# Shaping a minibinder against a DUF1878 family protein

Our target was a DUF1878 family protein from Alphaproteobacteria. Its binding site was a largely helical surface, with a hydrophobic stretch bordered by charged side chains.

Here is the target's sequence: MTEAEIVEAIEKLRYHVKLLGESMDFDKHPVEALILENDWGPDNISQAHDIFEDWDRRLEQGGKMDSSSFERDFDEKLGIGYQGLKSIILAFYKNDQWTNVCEAYVDSFGKNPSVELKMIARRER

And here is the starting minibinder, 66 residues long: HPLTEEEREKAVRTAKANVLISELDGILAILYAKKAAIPPGSERAKRIDNLIDQAKSLIRKLKAMM

In silico complex, binder last:
Amino acid sequence: MTEAEIVEAIEKLRYHVKLLGESMDFDKHPVEALILENDWGPDNISQAHDIFEDWDRRLEQGGKMDSSSFERDFDEKLGIGYQGLKSIILAFYKNDQWTNVCEAYVDSFGKNPSVELKMIARRER
Amino acid sequence: HPLTEEEREKAVRTAKANVLISELDGILAILYAKKAAIPPGSERAKRIDNLIDQAKSLIRKLKAMM
Repeated sequence: MTEAEIVEAIEKLRYHVKLLGESMDFDKHPVEALILENDWGPDNISQAHDIFEDWDRRLEQGGKMDSSSFERDFDEKLGIGYQGLKSIILAFYKNDQWTNVCEAYVDSFGKNPSVELKMIARRER
Repeated sequence: HPLTEEEREKAVRTAKANVLISELDGILAILYAKKAAIPPGSERAKRIDNLIDQAKSLIRKLKAMM
């Protein structure tokens, strides 16, 4: 195969991967959709779980959620800004994972969570 | 016991993903053979490395669907 033929084959396969990913139901596979949206590998999803696990331990030990520190952990370890973190929270909450941490993060905004996170404030699963 | 709808959907998705992974593995084999035949650090070697990275990224996405 020529280099030009290889480029064409990769672009066709990229389009097929995109279509296959779009066929996934977010309601059934929210974390898989998150991984695909962020182009994550196994190390990235493992780091996300590690951040949630650390905060879960802090909360279990009587600590209080600090949204700025939680947001900073994702920015420093994963390069994820606030918009990306909302997507992570929504995906894990939909998947029934780390729900205590997700709820604590949303509750830390009091009556003023963002529109997307209000369903978590209401405990809607 | 017959498969649930969810189990069937996952089986179909996994089969489709595996076909695409097989095609990407074939492309990777060609890219590595081409890279071995050119000077390291050349402009062409850099283009081939970029294509290798793109193919590997697509394989990671497909594995996440499985």

Two binder helices covered the target's Ile6, Ile10, Leu13, Val17 and Leu20, while polar contacts reached its Glu3, Arg14, Lys28 and Asp39. All the structures and outcomes that follow were computed, and none was measured. In each round, a script changed the best binder so far, which we will call the incumbent.

## Round 1: Lys16→Phe, Leu20→Gln, Leu58→Gln

In the prediction, these changes seemed to hurt binding. The binder's Lys16 had rested on the target's Leu20, its own Leu20 on target His16, and its Leu58 on target Arg14 and Val17. The variant had no reliable pose, but trading two interface leucines for polar glutamines plausibly cost hydrophobic packing.

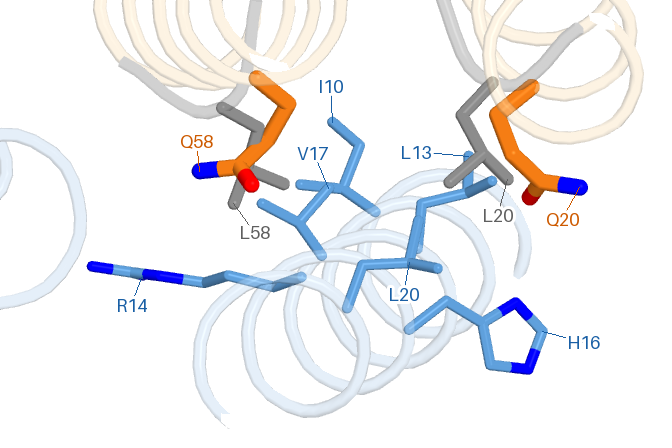
Leu20→Gln and Leu58→Gln near target Arg14, His16 and Val17, with old side chains gray, new ones orange and target residues blue. In every panel, a dashed line is a polar contact in that particular model; some don't hold up in repeat predictions, and the text doesn't count them.

## Round 2: Leu51→Val, Ser57→Tyr, Met65→Lys

As far as predicted binding went, this set was detrimental. On the second helix, Leu51 had covered target Val7 and Ile10, Ser57 had hydrogen-bonded to target Asp39, and Met65 had nestled among target Val17, Leu20, Gly21, Met24 and Leu36. A lysine in that greasy hollow was a natural suspect, though the variant's placement was uncertain.

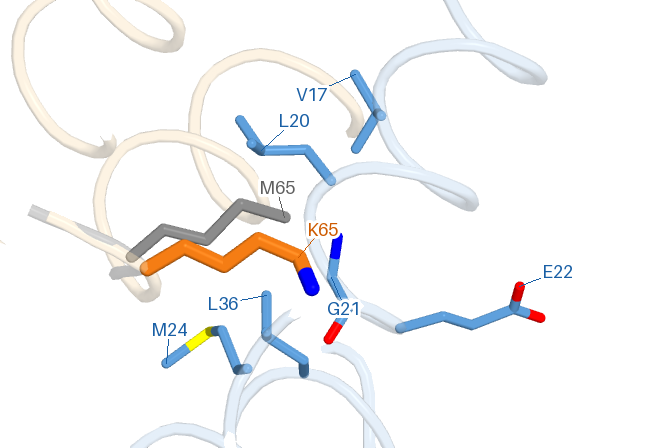
Met65→Lys, laid onto the earlier design's pose, among target Val17, Leu20, Met24 and Leu36.

## Round 3: Ala64→Val

This was computed to be an affinity-enhancing change. Near the end of the second helix, alanine had touched only target Ile35, whereas valine also reached target Glu32 and Leu36. The extra nonpolar surface apparently outweighed the loss of contacts from binder Ser57 and Lys61 to target Asp39. This variant became the incumbent.

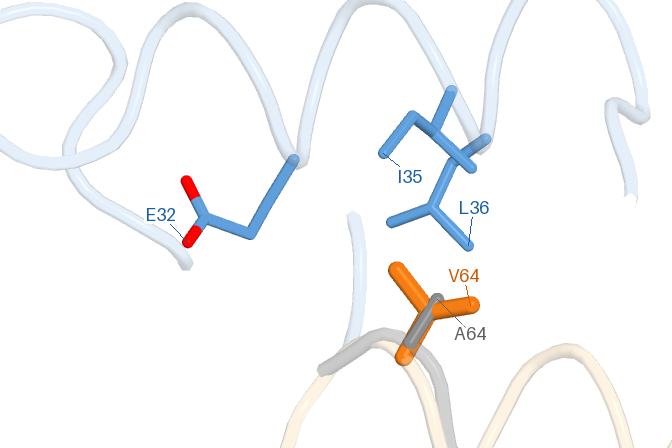
Ala64→Val beside target Glu32, Ile35 and Leu36.

## Round 4: Ile48→Glu, Lys61→Ile

With this pair, the binder was predicted to grip the target worse. Ile48 had made no lasting contact, and its replacement put a negative charge near target Glu3. Ile61 kept the contact with target Leu36 and added target Val17, but binder Val64 slipped off that leucine. Repulsion, disturbed packing or both could have been responsible.

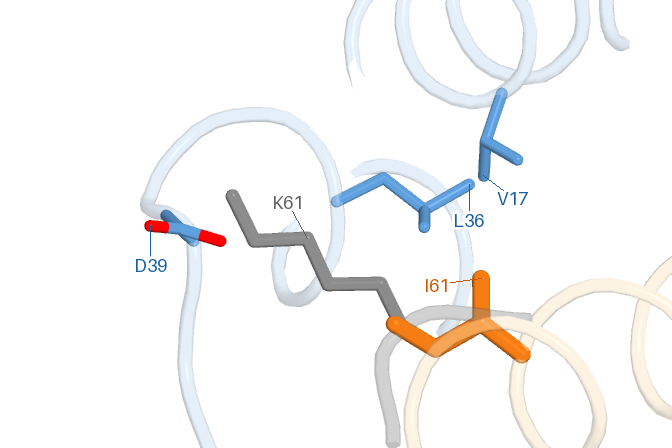
Lys61→Ile with target Val17, Leu36 and Asp39.

## Round 5: Arg13→Val, Leu51→Ile, Leu62→Tyr

Modelling said these changes greatly weakened the interface. Arg13 had stretched across target Leu20 and Met24, Leu51 across target Val7 and Ile10, and Leu62 had met target Val17. With no dependable pose, we can only suspect that valine was too short, isoleucine awkwardly branched or tyrosine too bulky.

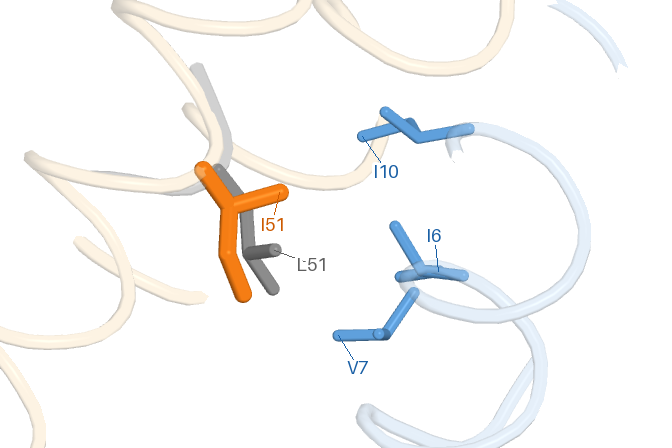
Leu51→Ile near target Ile6, Val7 and Ile10.

## Round 6: Leu20→Phe, Ile27→Leu, Arg47→Gln

In the calculations, this trio seemed to hurt binding badly. Binder Leu20 had leaned on target His16, Ile27 on target Ala9 and Ile10, and Arg47 had formed a salt bridge with target Glu3. Glutamine lacks the charge for that bridge, and the reshaped hydrophobic residues may have fitted poorly, but the new geometry was unresolved.

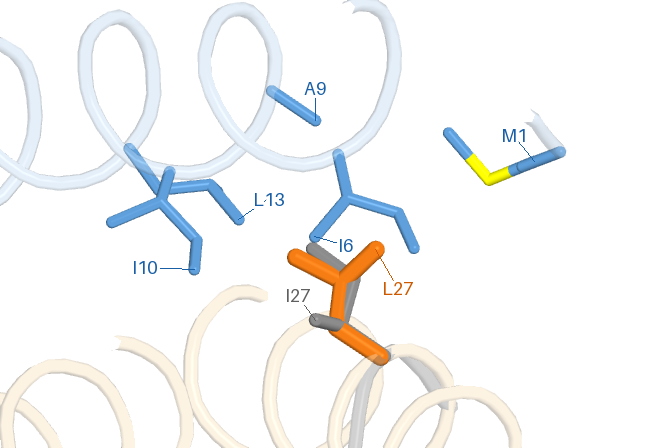
Ile27→Leu, laid onto the earlier design's pose, near target Ala9, Ile10 and Leu13.

## Round 7: Ile38→Val

For predicted binding, this change was neutral. The position lay in a binder loop, where neither side chain steadily touched the target, so trimming one carbon presumably mattered little. The incumbent kept its isoleucine.

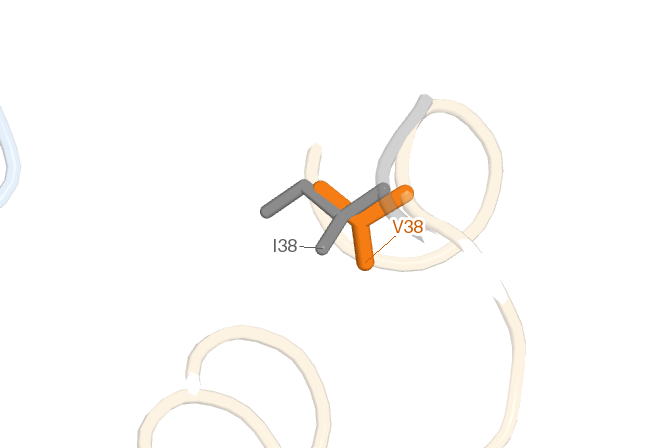
Ile38→Val, with no target residue close enough to be drawn.

## Round 8: Lys16→Glu, Lys61→Glu

Together, these changes sharply reduced the computed affinity. Position 16 still lay against target Leu20, while position 61 shifted from target Leu36 to target Val17. Packing alone hardly explained so large a drop. Two charge reversals may have been unwelcome on a target carrying Glu32 and Asp39 at this end of the site.

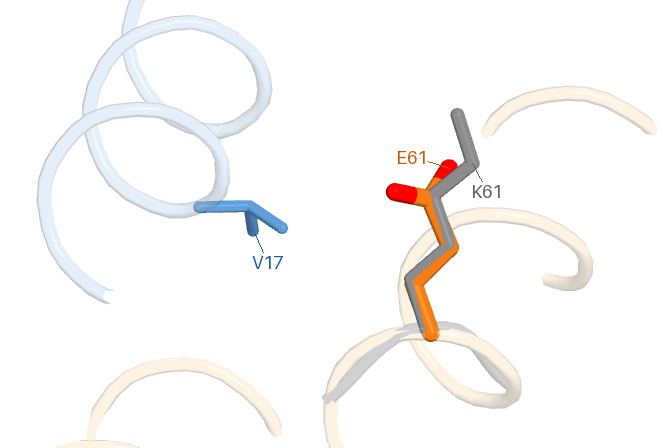
Lys61→Glu beside target Val17, with the old binder laid onto the new pose.

## Round 9: Ala11→Glu, Glu23→Lys, Arg44→Lys

With these changes, the binder was expected to grip the target better. Position 11 made no steady contact before or after, and position 23 stayed on target Leu13. Arg44 had formed a salt bridge with target Glu3, which Lys44 merely grazed. These contacts did not explain the gain, but all three changes went forward.

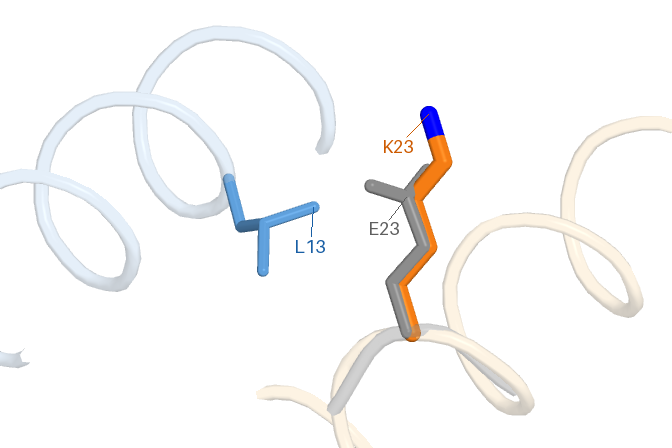
Glu23→Lys beside target Leu13.

## Round 10: Met65→Phe

The model indicated that this change weakened the interface. Phenylalanine retained methionine's contacts with target Val17, Leu20, Gly21 and Leu36, but lost target Met24. Notice that hydrophobicity alone was apparently not enough: a flexible chain probably followed this hollow better than a rigid ring.

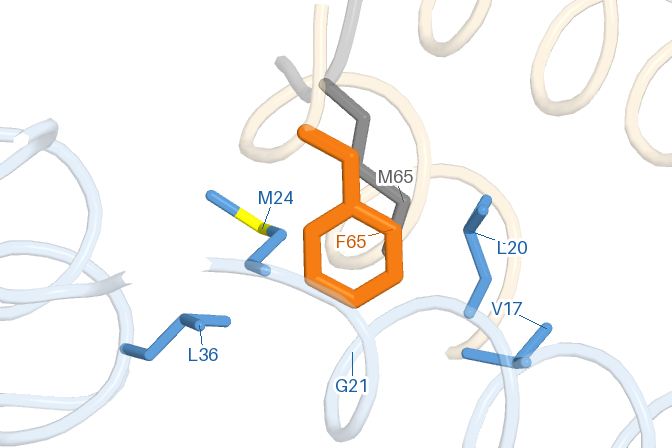
Met65→Phe among target Val17, Leu20, Gly21, Met24 and Leu36.

## Round 11: Leu20→Arg, Arg47→Met

This pair appeared to hurt predicted binding severely. The binder's leucine against target His16 became a long, charged residue, while the arginine paired with target Glu3 became uncharged. No trustworthy pose emerged, so burying a charge and losing a salt bridge both remained possible causes.

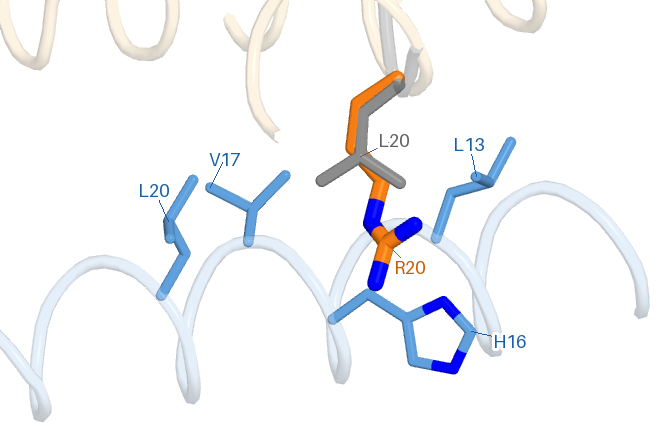
Leu20→Arg, laid onto the earlier design's pose, near target Leu13, His16 and Val17.

## Round 12: Arg47→Lys, Leu58→Met, Leu62→Ile

As for modelled binding, this combination was detrimental. Lys47 only brushed target Glu3, where arginine had made a salt bridge. Met58 kept target Arg14 but exchanged target Val17 for target Leu13, Ile62 stayed on target Val17, and binder Arg13 lost target Met24. Even conservative substitutions seemed to disturb the fit, though none was tested alone.

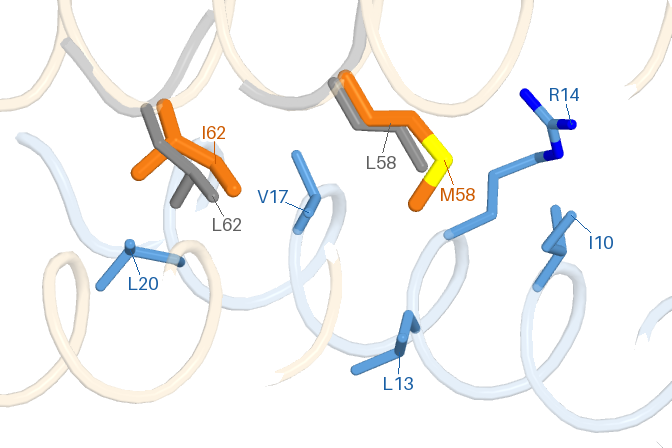
Leu58→Met and Leu62→Ile with target Leu13, Arg14 and Val17.

## Round 13: Leu20→Asp, Ile30→Glu, Lys61→Gln

These changes were predicted to be strongly affinity-reducing. Binder Leu20 and Ile30 had covered target His16 and Met1, respectively, and Lys61 had touched target Leu36 while forming a salt bridge with target Asp39. The variant could not be placed reliably. Putting acids at two packing positions while removing that bridge's positive charge was plausibly costly.

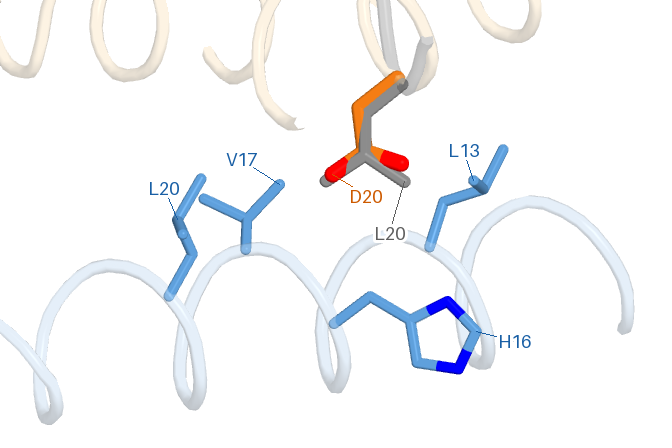
Leu20→Asp, laid onto the earlier design's pose, near target Leu13, His16 and Val17.

## Round 14: Lys23→Glu, Arg60→Phe

With this pair, the modelled binder gripped the target better. Position 23 returned to glutamate, still against target Leu13. Arg60 had lacked a steady partner, but phenylalanine settled onto Gly41 and Pro42 in a target loop. Elsewhere, binder Glu6 gained a salt bridge to target Lys28, and binder Arg13 regained target Leu20.

Aromatic rings often pack well against glycine and proline, which made Phe60 an attractive explanation, although its contribution was not isolated. Both changes entered the incumbent.

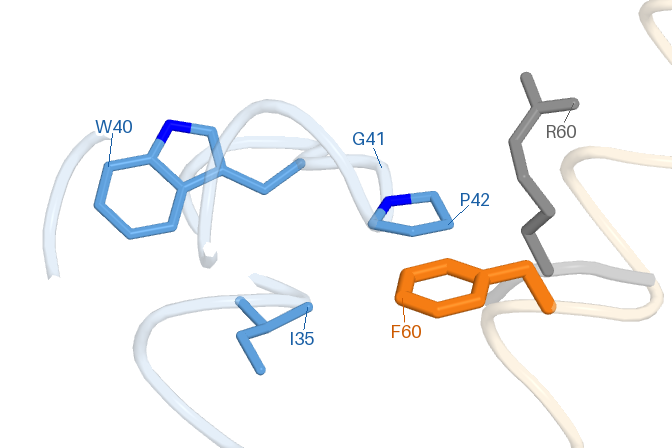
Arg60→Phe with target Ile35, Trp40, Gly41 and Pro42.

## Round 15: Arg47→His, Leu51→Met, Lys61→Trp

According to the model, this set left the interface far weaker. Arg47 and Lys61 had formed salt bridges with target Glu3 and Asp39, and Leu51 had covered target Val7 and Ile10. Losing both charge pairs was a plausible cause, but there was no convincing pose to inspect.

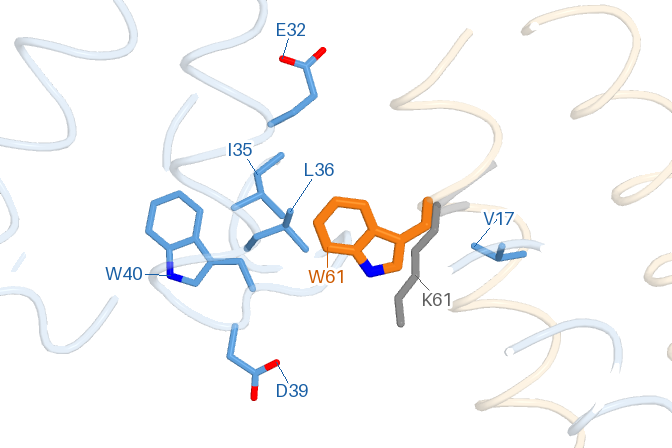
Lys61→Trp near target Val17, Leu36 and Asp39.

## Round 16: Glu6→Arg, Lys44→Ile, Leu62→Val

Computationally, these changes seemed to do great harm to binding. Glu6 had paired with target Lys28, Lys44 had skimmed target Glu3, and Leu62 had rested on target Val17. The new arrangement was uncertain, but arginine may have repelled the target's lysine, and the shorter valine may have left a gap.

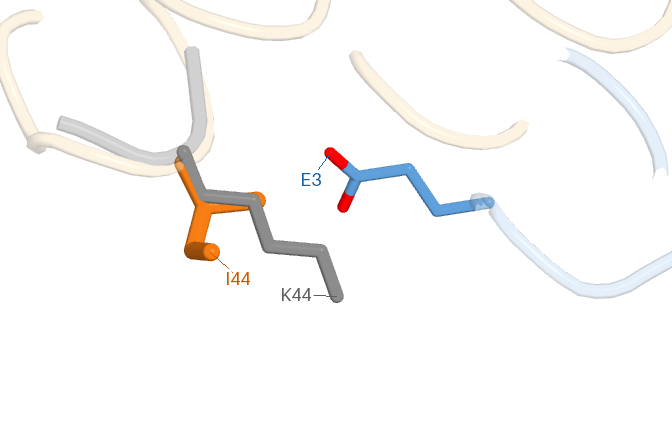
Lys44→Ile, laid onto the earlier design's pose, near target Glu3.

## What this target wants from a binder

The best design overall was the incumbent from round 14: HPLTEEEREKEVRTAKANVLISELDGILAILYAKKAAIPPGSEKAKRIDNLIDQAKSLIFKLKVMM

It differed from the start by Ala11→Glu, Arg44→Lys, Arg60→Phe and Ala64→Val. Its predicted binding was far better, and its interface was modelled with confidence.

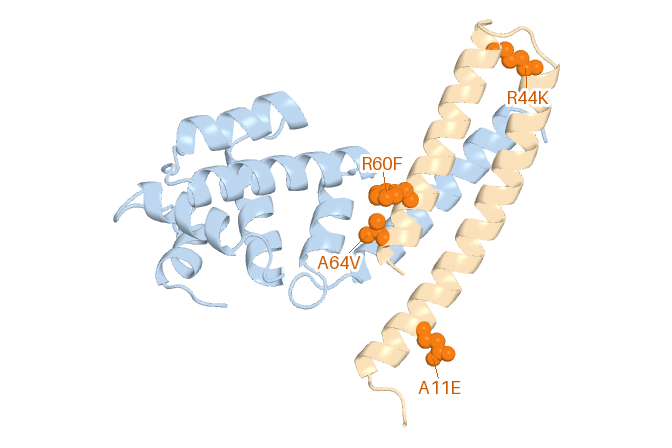
The whole final complex, with the target pale blue, the binder pale orange and side chains that differ from the start as orange spheres.

So what did the predictions favor? First came a well-fitted hydrophobic core: binder Leu20, Leu24, Ile27, Ile30 and Leu31 on one helix, and Leu51, Leu58, Leu62 and a flexible Met65 on the other. At the edge, they preferred valine to alanine at binder position 64, and favored a design with Phe60 against the target's Gly41 and Pro42.

Around that core, they favored complementary polar partners: binder Arg47 for target Glu3, Lys61 for target Asp39, Glu6 for target Lys28, and Gln54 for target Arg14.

Finally, the predictions argued against polar or charged residues in the core, a rigid ring at binder position 65, acids near the target's acids, and giving up those salt bridges. Most of those warnings came from combined changes, so the clearest single-position preferences were the binder's Val64 and Met65.